# Designing a Minibinder Against an IrrE N-Terminal-Like Domain Protein

The target is an IrrE N-terminal-like domain-containing protein, and the binder is a 63-residue minibinder.

Target sequence: MSEDALEYIALQWASRIRDRPLPDGLEGVYDVERNEIILSDRLSSIQRRCVLAHEISHAKHHDVGCKADAYTEQRADAEAARMLISQADYITAEILYGNDECAIARELNVMPWIIQAYKNWLHDSVAL

Starting binder sequence: MNVDLSPDFQAALDELLEYYEGDEEALARALGKVKDTLEARGIWSSELEAEFQRIMIIARKSH

In silico complex, binder last:
Amino acid sequence: MSEDALEYIALQWASRIRDRPLPDGLEGVYDVERNEIILSDRLSSIQRRCVLAHEISHAKHHDVGCKADAYTEQRADAEAARMLISQADYITAEILYGNDECAIARELNVMPWIIQAYKNWLHDSVAL
Amino acid sequence: MNVDLSPDFQAALDELLEYYEGDEEALARALGKVKDTLEARGIWSSELEAEFQRIMIIARKSH
């Protein structure tokens, strides 16, 4: 998904997106009081796209606190992965690269943690 | 290529089938895109063909 399309989706849930200096270890935050997504101004293009998708989930759900519980963060990671990865493209990358998560991430132009979140979602959704 | 279809790969195929449930044409287009890409890279196989055909048979049963 292009950065422009992702920002269009973000603005359906948040009032604006801001790139700001953030404390070390904080890549993005959703400010529920102002309904704003704030992204670190230190992110690479790929990192920014992945972090933005994560914060869209917080905006969509009106999540409170940037360090919410593990469930809310896991949901945000899963929703980001589903937003960034199509099933067909993942299947193609899996066939090409097998268990090489870094190669799959490069093929799909995402951070490796997005691939991890996608795999986690796959197994939770079909683990019946 | 992984000749032993991994649990991740099988889960991804099952999710694709669920995502396109009731829309056999859209499923066929998605699988066709995957096949075309893999053929272009020279790694399409009879094992993959059989698995994709199995997915299409399941989808057609909802018909």

Every structure here is a model and every gain, loss or tie is a computational estimate, not a measurement; whether any of these designs really binds is unknown.

## Helix 1 and the neighbors that flank it

The starting design is the first incumbent, the design each mutant has to beat. The first mutant carries Glu15 to Arg and Leu48 to Met. It is predicted to bind the target less tightly than the incumbent, which stays. In the incumbent, Glu15 on the binder's helix 1 rests against the target's Trp121 and Leu122, while Leu48 on helix 3 covers the target's Ile95. The mutant's modelled placement is too uncertain to show what replaces those contacts. Arg reverses the charge at 15 and Met is a more flexible side chain at 48, but the pair can't be separated.

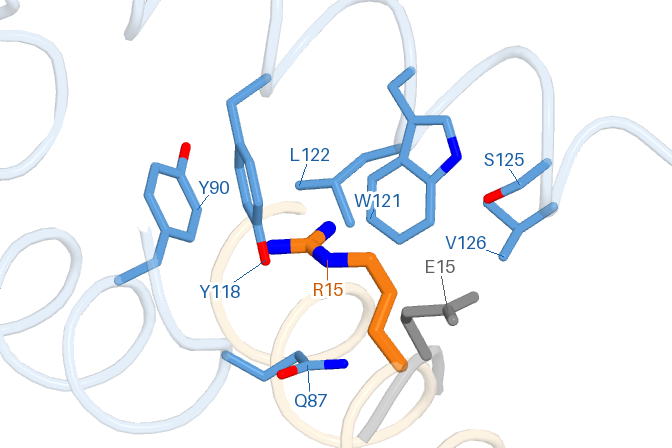
Close-up of Glu15 to Arg laid onto the earlier design's pose, near the target's Trp121 and Leu122, with the old side chain in gray, the new one in orange and the target's residues in blue. These views use one predicted model apiece and draw its polar contacts as dashes; the description keeps to bonds found in a majority of the models.

The next mutant combines Ala11 to Arg with Leu38 to Ile. By prediction, it binds more strongly than the incumbent and takes its place. Ala11, on helix 1, only grazes the target's Leu122, His123 and Val126; Arg11 lies firmly against Leu122 and His123. On helix 2, Ile38 keeps the contacts Leu38 had with the target's Ile95 and Leu96. The longer reach of Arg is a plausible reason for the gain, though Ile38 may contribute too.

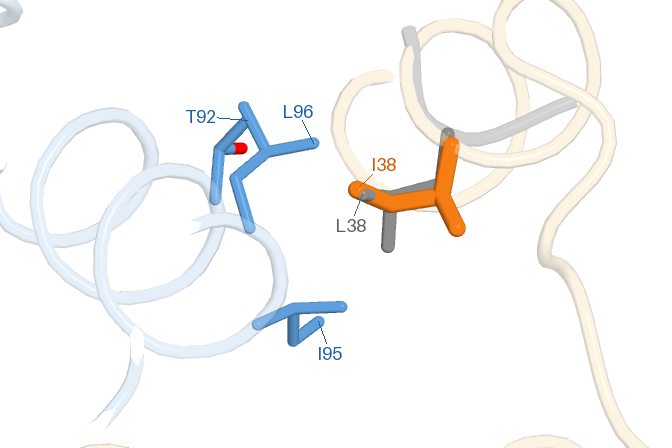
Close-up of Leu38 to Ile beside the target's Thr92, Ile95 and Leu96.

Next come Ala12 to Phe and Leu48 to Phe. Together they weaken the predicted affinity for the target by a large margin, so the incumbent stays. Ala12 sits on helix 1 against the target's Tyr90 and Ile91, and Leu48 covers Ile95. The model can't settle on a reliable pose for the double mutant. A likely problem is size: Phe is much bulkier than Ala, and bigger than Leu. Which position matters more is unresolved.

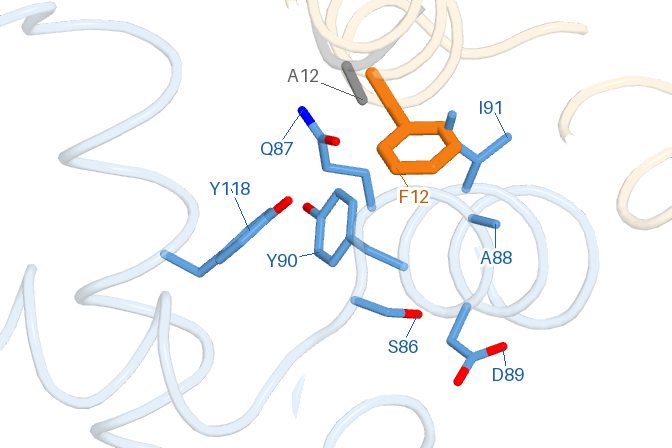
Close-up of Ala12 to Phe laid onto the earlier design's pose, near the target's Tyr90 and Ile91.

Arg11 to Leu and Ala12 to Leu form the next pair. The modelling suggests poorer binding to the target, and the incumbent is kept. Leu11 still touches the target's Leu122 but trades His123 for Ala127. Leu12 reaches more of the target than Ala12 did, adding Glu94, Tyr118 and Leu122 to Tyr90 and Ile91. The binder's Ser6 also gains a hydrogen bond to Glu94, and its Asp8 packs against Leu122 and His123. Against all this, the binder's Leu13 loses its packing on Ile91. The extra contacts don't explain the decline; a larger side chain at 12 may disturb its neighbors.

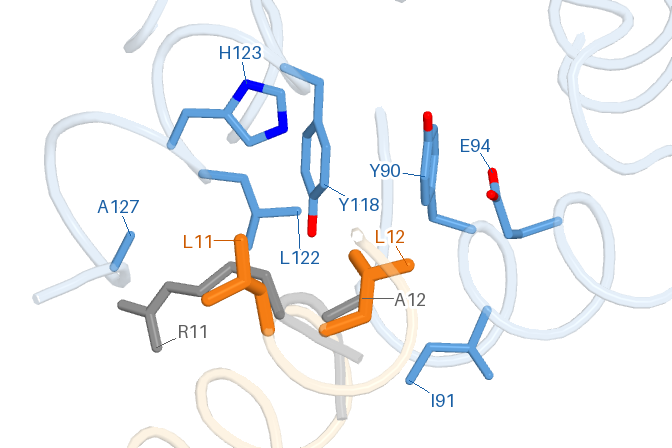
Close-up of Ala12 to Leu and Arg11 to Leu, with the target's Tyr90, Ile91, Leu122, His123 and Ala127.

Another mutant pairs Ala12 to Leu with Tyr19 to Phe. Compared with the incumbent, it is predicted to rank far lower for binding, and it is set aside. Tyr19 lies farther along helix 1, where it packs against the target's Gln87. No dependable pose emerges for the mutant, so its contacts can't be compared. Phe lacks Tyr's hydroxyl, which may suit polar Gln87 less well, but the added bulk at 12 is an equally reasonable suspect.

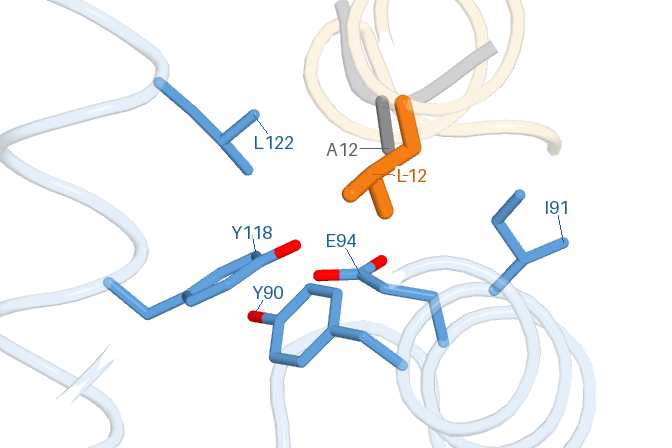
Close-up of Ala12 to Leu near the target's Tyr90, Ile91, Tyr118 and Leu122.

## The start of helix 1 and the end of helix 2

Phe9 to Leu is tested alone. This mutant is predicted to bind the target more tightly than the incumbent and replaces it. Near the start of helix 1, Phe9 packs against the target's Ile91 and Ile95. Leu9 keeps both and adds contact with Glu94. Elsewhere, the binder's Ser6 gains a hydrogen bond to Glu94, and its Ile38 now touches Thr92. Because nothing else changes, the gain belongs to this mutation. The smaller, still greasy Leu probably fits better beside the two isoleucines.

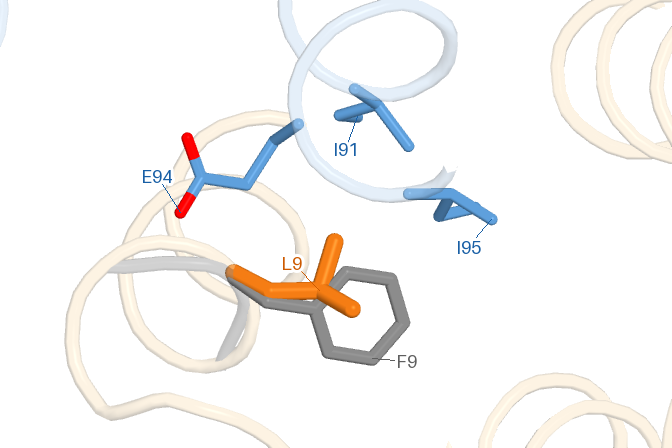
Close-up of Phe9 to Leu beside the target's Ile91, Glu94 and Ile95.

Next, Leu13 to Ile joins Arg41 to Tyr. The computed binding is far weaker than the incumbent's, so neither mutation is kept. Leu13, on helix 1, packs against the target's Ile91. Arg41, near the end of helix 2, leans on Leu96, hydrogen-bonds to Tyr97 and forms a salt bridge with Glu107. The mutant has no pose worth trusting. Tyr can't replace Arg's positive charge opposite Glu107, but Ile13 could equally be at fault, since branching changes the side chain's shape.

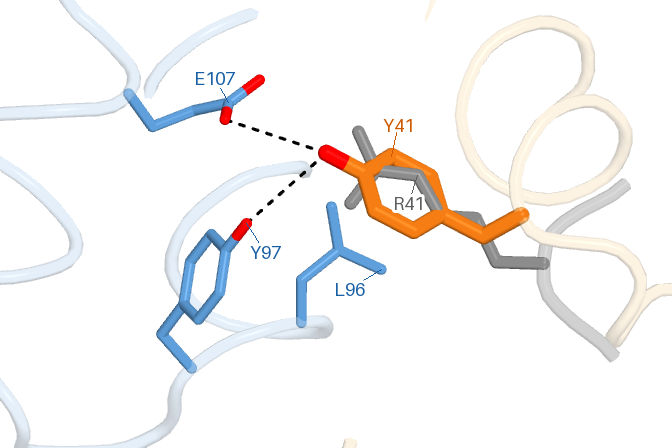
Close-up of Arg41 to Tyr near the target's Leu96, Tyr97 and Glu107.

Arg11 to Ala comes next, with Trp44 to Tyr. The pair leaves the predicted affinity about as it is, and the incumbent holds its place. Arg11's side chain hydrogen-bonds to the backbone of the target's Leu122 and packs against Leu122 and His123; Ala11 merely brushes that area. Three other contacts go as well: the binder's Ser6 with Glu94, Ala12 with Leu122, and Ile38 with Thr92. Residue 44, in a loop, has no steady contact either way. Arg11's visible contacts may therefore be worth little overall, unless Tyr44 offsets their loss.

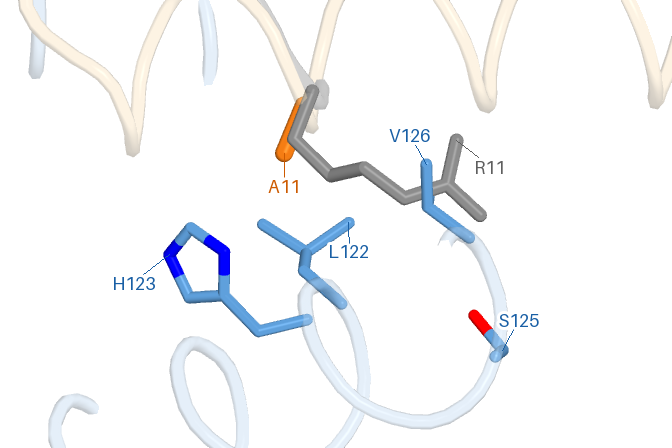
Close-up of Arg11 to Ala near the target's Leu122, His123 and Val126.

The next mutant has Ala30 to Ser and Arg41 to Val. The modelling suggests better binding to the target, and this design becomes the incumbent. Both residues lie on helix 2. Ser30 comes just close enough to skim the target's Ala88, where Ala30 had no steady contact. Val41 gives up the hydrogen bond to Tyr97 and the salt bridge with Glu107, keeping only a light touch on Leu96. The contacts don't account for the gain, and the two mutations can't yet be told apart.

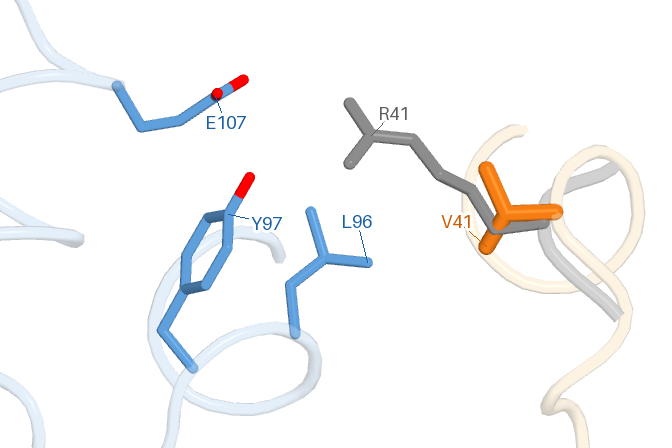
Close-up of Arg41 to Val near the target's Leu96, Tyr97 and Glu107.

## Helix 3 and the surface around Ile95

Glu15 to Asp is now paired with Glu51 to Arg. Against the incumbent, this mutant is predicted to rank far lower, and it is dropped. Asp15 forms a salt bridge with the target's Arg82 and a hydrogen bond to Gln87, keeping Trp121 but losing Leu122. On helix 3, Glu51 has no steady contact, whereas Arg51's side chain hydrogen-bonds to the backbone of Ile95. The binder's Ile55 also packs against Ile95. Meanwhile Ser6 loses Glu94, and Ala12 and Leu13 both lose Ile91. The new polar contacts may come at the expense of the greasy core.

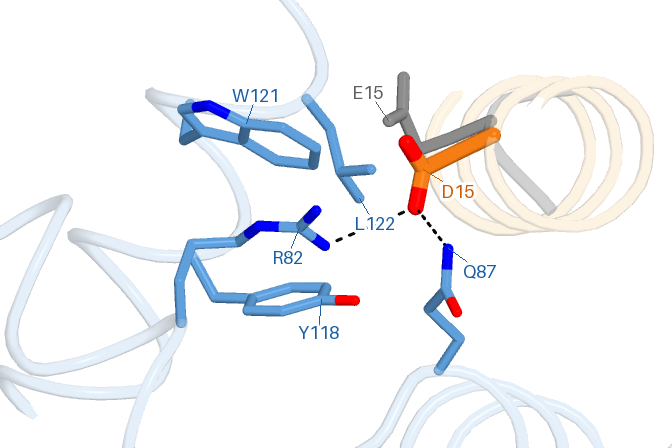
Close-up of Glu15 to Asp with the target's Arg82, Gln87, Trp121 and Leu122.

Val41 to Arg and Glu51 to Arg are combined next. The mutant is predicted to bind the target far less tightly than the incumbent, which remains. Arg41 regains the salt bridge with the target's Glu107, and Arg51 hydrogen-bonds to the backbone of Ile95 while packing against it. The binder's Asp8 touches Tyr90, Leu9's backbone hydrogen-bonds to Glu94, and Glu15 meets Gln87. But Leu9 leaves Ile95, Glu15 leaves Leu122, and Tyr19 leaves Gln87. The lost packing may outweigh the new polar contacts, though this pair alone doesn't say which Arg is responsible.

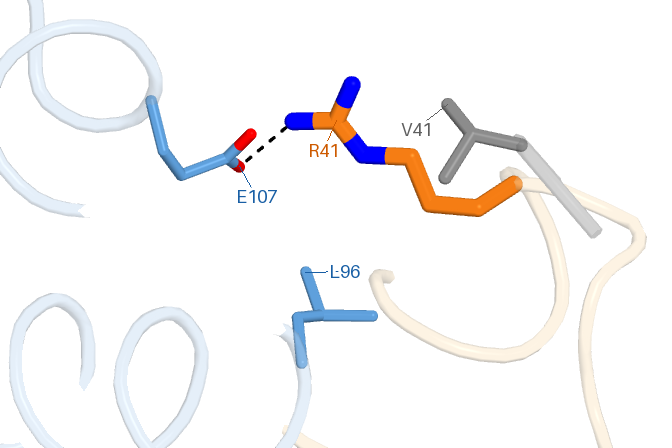
Close-up of Val41 to Arg, with the old binder laid onto the new pose, near the target's Leu96 and Glu107.

Phe52 to Tyr and Ile55 to Val both fall on helix 3. In the prediction, this mutant binds more weakly than the incumbent, so it goes no further. Phe52 lightly touches the target's Ile95; Tyr52 has no steady contact. Residue 55 has none before or after. Tyr's added hydroxyl may be less welcome near greasy Ile95, but the pair leaves the cause open.

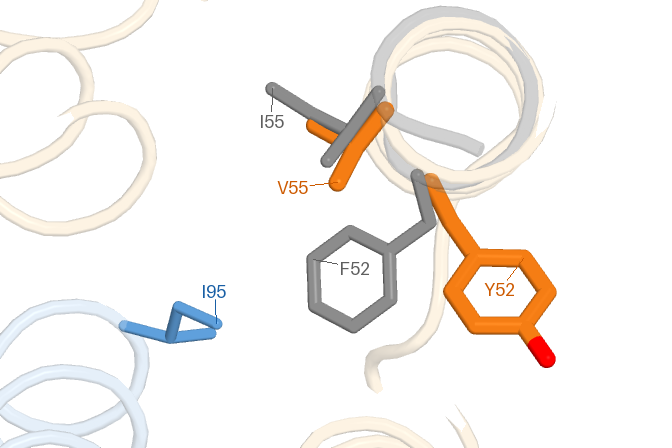
Close-up of Phe52 to Tyr and Ile55 to Val near the target's Ile95.

Asp8 to Gln and Leu9 to Phe come together at the start of helix 1. They weaken the predicted affinity greatly, and the incumbent stands. Asp8 makes a salt bridge with the target's Lys119 and a hydrogen bond to His123, despite sitting near the like-charged Glu94. Neutral Gln8 can't form that salt bridge and only skims Glu94, Lys119 and Leu122. Phe9 touches Ile91, Glu94 and Ile95, but the binder's Ser6, Glu15 and Leu16 lose contacts with Glu94, Leu122 and Gln87 respectively. Losing Asp8's charge is a likely factor, yet Phe9 may share the blame.

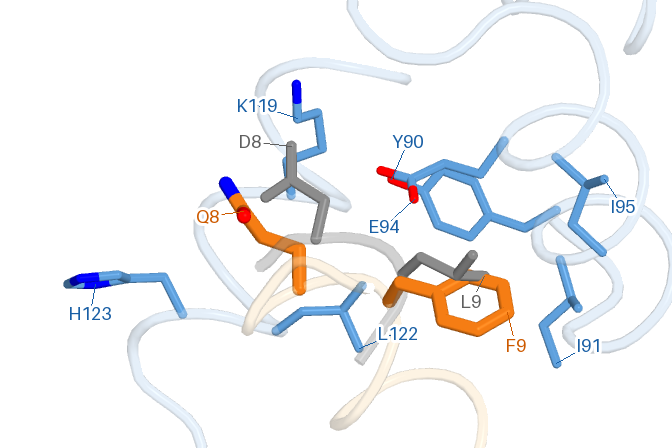
Close-up of Asp8 to Gln and Leu9 to Phe with the target's Glu94, Ile95, Lys119 and His123.

Ile55 to Val returns, now with Ser62 to Pro. The modelling suggests essentially unchanged binding, and the incumbent is retained. Neither helix 3 position has steady contact with the target before or after, which fits the result. The only gain is firmer packing of the binder's Val41 on Leu96.

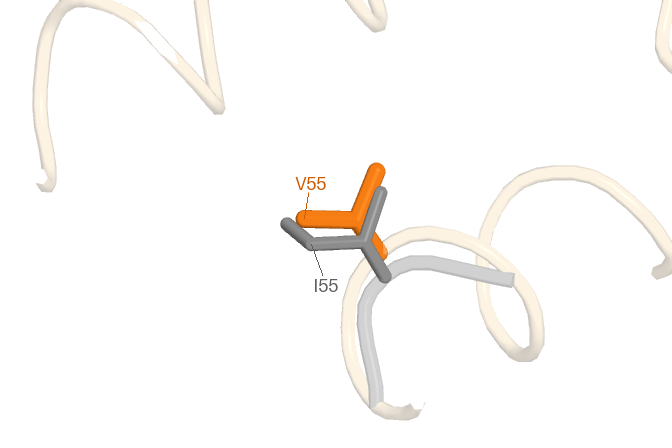
Close-up of Ile55 to Val, with no target residue close enough to be drawn.

Glu51 to Arg is tried alone. Set against the incumbent, it is predicted to rank far lower for binding, and it is rejected. Arg51's side chain hydrogen-bonds to the backbone of the target's Ile95 and packs against that residue. In exchange, the binder's Leu9 loses Ile95, Glu15 loses Leu122 and Tyr19 loses Gln87. This ties a large penalty to Arg51 itself. Its long, charged side chain probably gains a local foothold at the cost of better packing elsewhere.

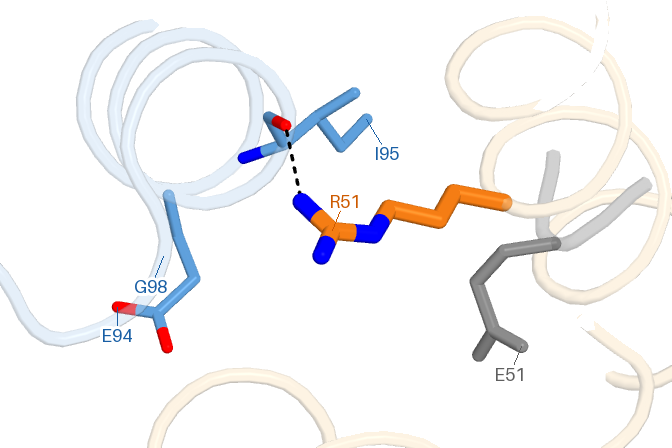
Close-up of Glu51 to Arg, with the old binder laid onto the new pose, near the target's Glu94, Ile95 and Gly98.

Ile55 to Val is also tested alone. The mutant is predicted to bind about as tightly as the incumbent, which is kept. Residue 55 still makes no steady contact, though the binder's Phe52 now packs against the target's Ile95. Since Val55 is neutral by itself, the earlier loss alongside Tyr52 points toward Tyr52.

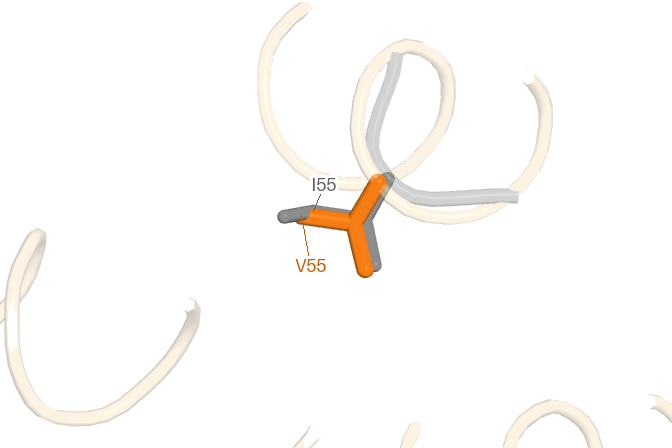
Close-up of Ile55 to Val, with no target residue near enough to appear.

## Helix 1 and residue 41 revisited

Leu9 to His is paired with Phe52 to Ala. This mutant is computed to bind far more weakly than the incumbent, so both mutations are discarded. Leu9 packs against the target's Glu94 and Ile95, while Phe52 grazes Ile95. The mutant's pose is too uncertain to interpret. Polar His is probably a poorer partner for Ile95 than Leu, and Ala52 removes greasy surface nearby; their shares remain unknown.

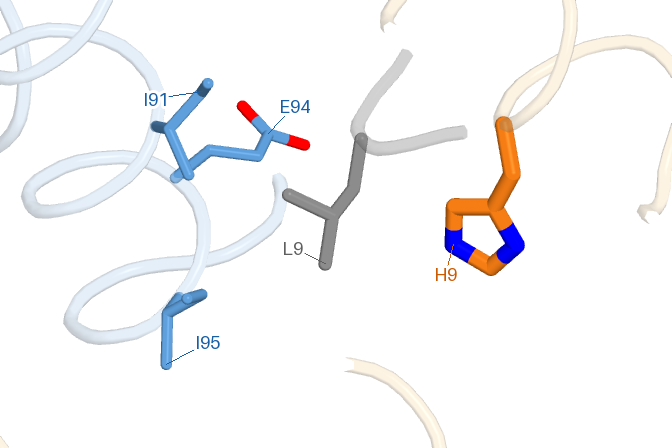
Close-up of Leu9 to His laid onto the earlier design's pose, near the target's Ile91, Glu94 and Ile95.

Arg11 to Phe and Leu16 to Gly change two helix 1 positions. Together they sharply weaken the predicted affinity, and the incumbent remains. Arg11 meets the target's Leu122 and His123, while Leu16 packs against Gln87 and Ile91. No convincing pose is available for the mutant. Gly has no side chain to cover Ile91, which makes it a strong suspect, but Phe11 can't be cleared.

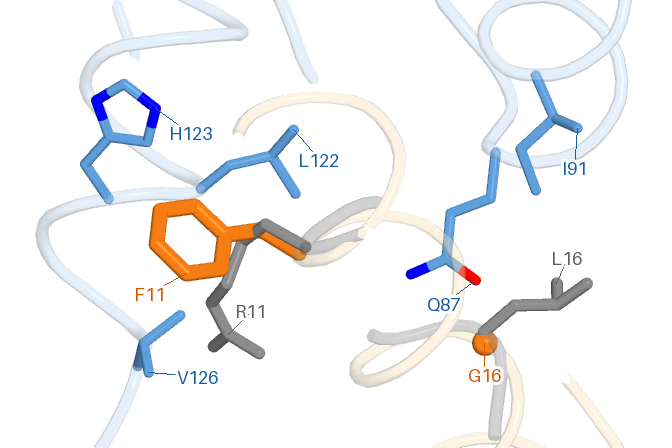
Close-up of Arg11 to Phe and Leu16 to Gly near the target's Gln87, Ile91, Leu122 and His123.

Val41 to Arg is tested by itself. The modelling suggests little change in binding, so the incumbent is kept. Arg41 recovers its packing on the target's Leu96, its hydrogen bond to Tyr97 and its salt bridge with Glu107, while the binder's Ile43 loses Leu96. The restored polar contacts bring no clear predicted benefit. This also suggests that Ser30, rather than Val41, carries much of the gain they brought together, although its faint contact with Ala88 doesn't explain why.

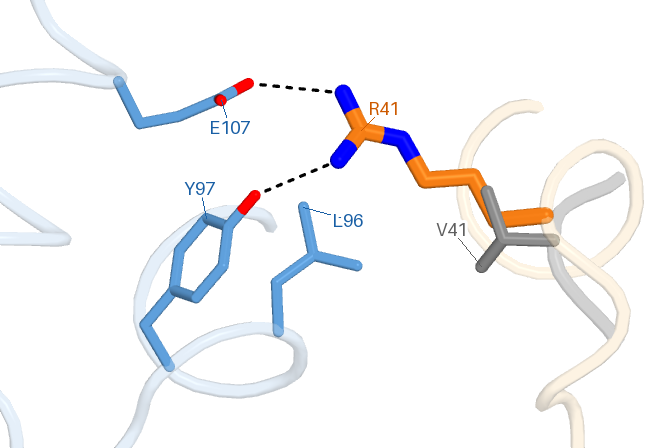
Close-up of Val41 to Arg with the target's Leu96, Tyr97 and Glu107.

## The best design

The overall best combines Leu9, Arg11, Ser30, Ile38 and Val41, and is predicted to bind far better than the starting design.

Final binder sequence: MNVDLSPDLQRALDELLEYYEGDEEALARSLGKVKDTIEAVGIWSSELEAEFQRIMIIARKSH

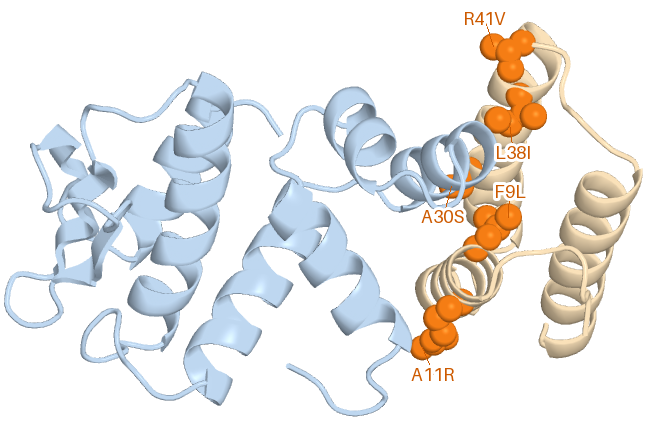
The whole final complex, with the target in pale blue, the binder in pale orange and the changed side chains at 9, 11, 30, 38 and 41 as orange spheres.

## What this target wants from a binder

The predictions favor a greasy helix 1 face against the target's Ile91 and Ile95. Leu is the best residue tried at 9: it beats Phe directly, and both later replacements accompany large losses. Leu13 and Leu16 supply more of this surface, and their replacements also coincide with large losses, though always alongside another mutation. Position 12 appears to want something small, since Leu and Phe appear only in weaker mutants, again never alone.

Around that core, the predictions favor keeping Asp8, whose negative charge suits Lys119, as well as Glu15 near Trp121 and Leu122 and Tyr19 against Gln87. The evidence for each comes from paired mutations. Arg11 is acceptable but not clearly essential, because Ala11 with Tyr44 does about as well.

On helix 2, Val34, Thr37 and Ile38 line the target from Ala88 to Leu96. Ser30 looks helpful, and position 41 tolerates either Val or Arg. On helix 3, Leu48 covers Ile95, and both replacements tried there accompany losses. Phe52 seems preferable to Tyr, while Ile55 can become Val freely.

The clearest thing to avoid is Arg at 51, which is predicted to be costly alone and in both of its pairings. It also offers the broadest lesson: a new hydrogen bond or salt bridge isn't a predicted improvement if the greasy packing around it suffers.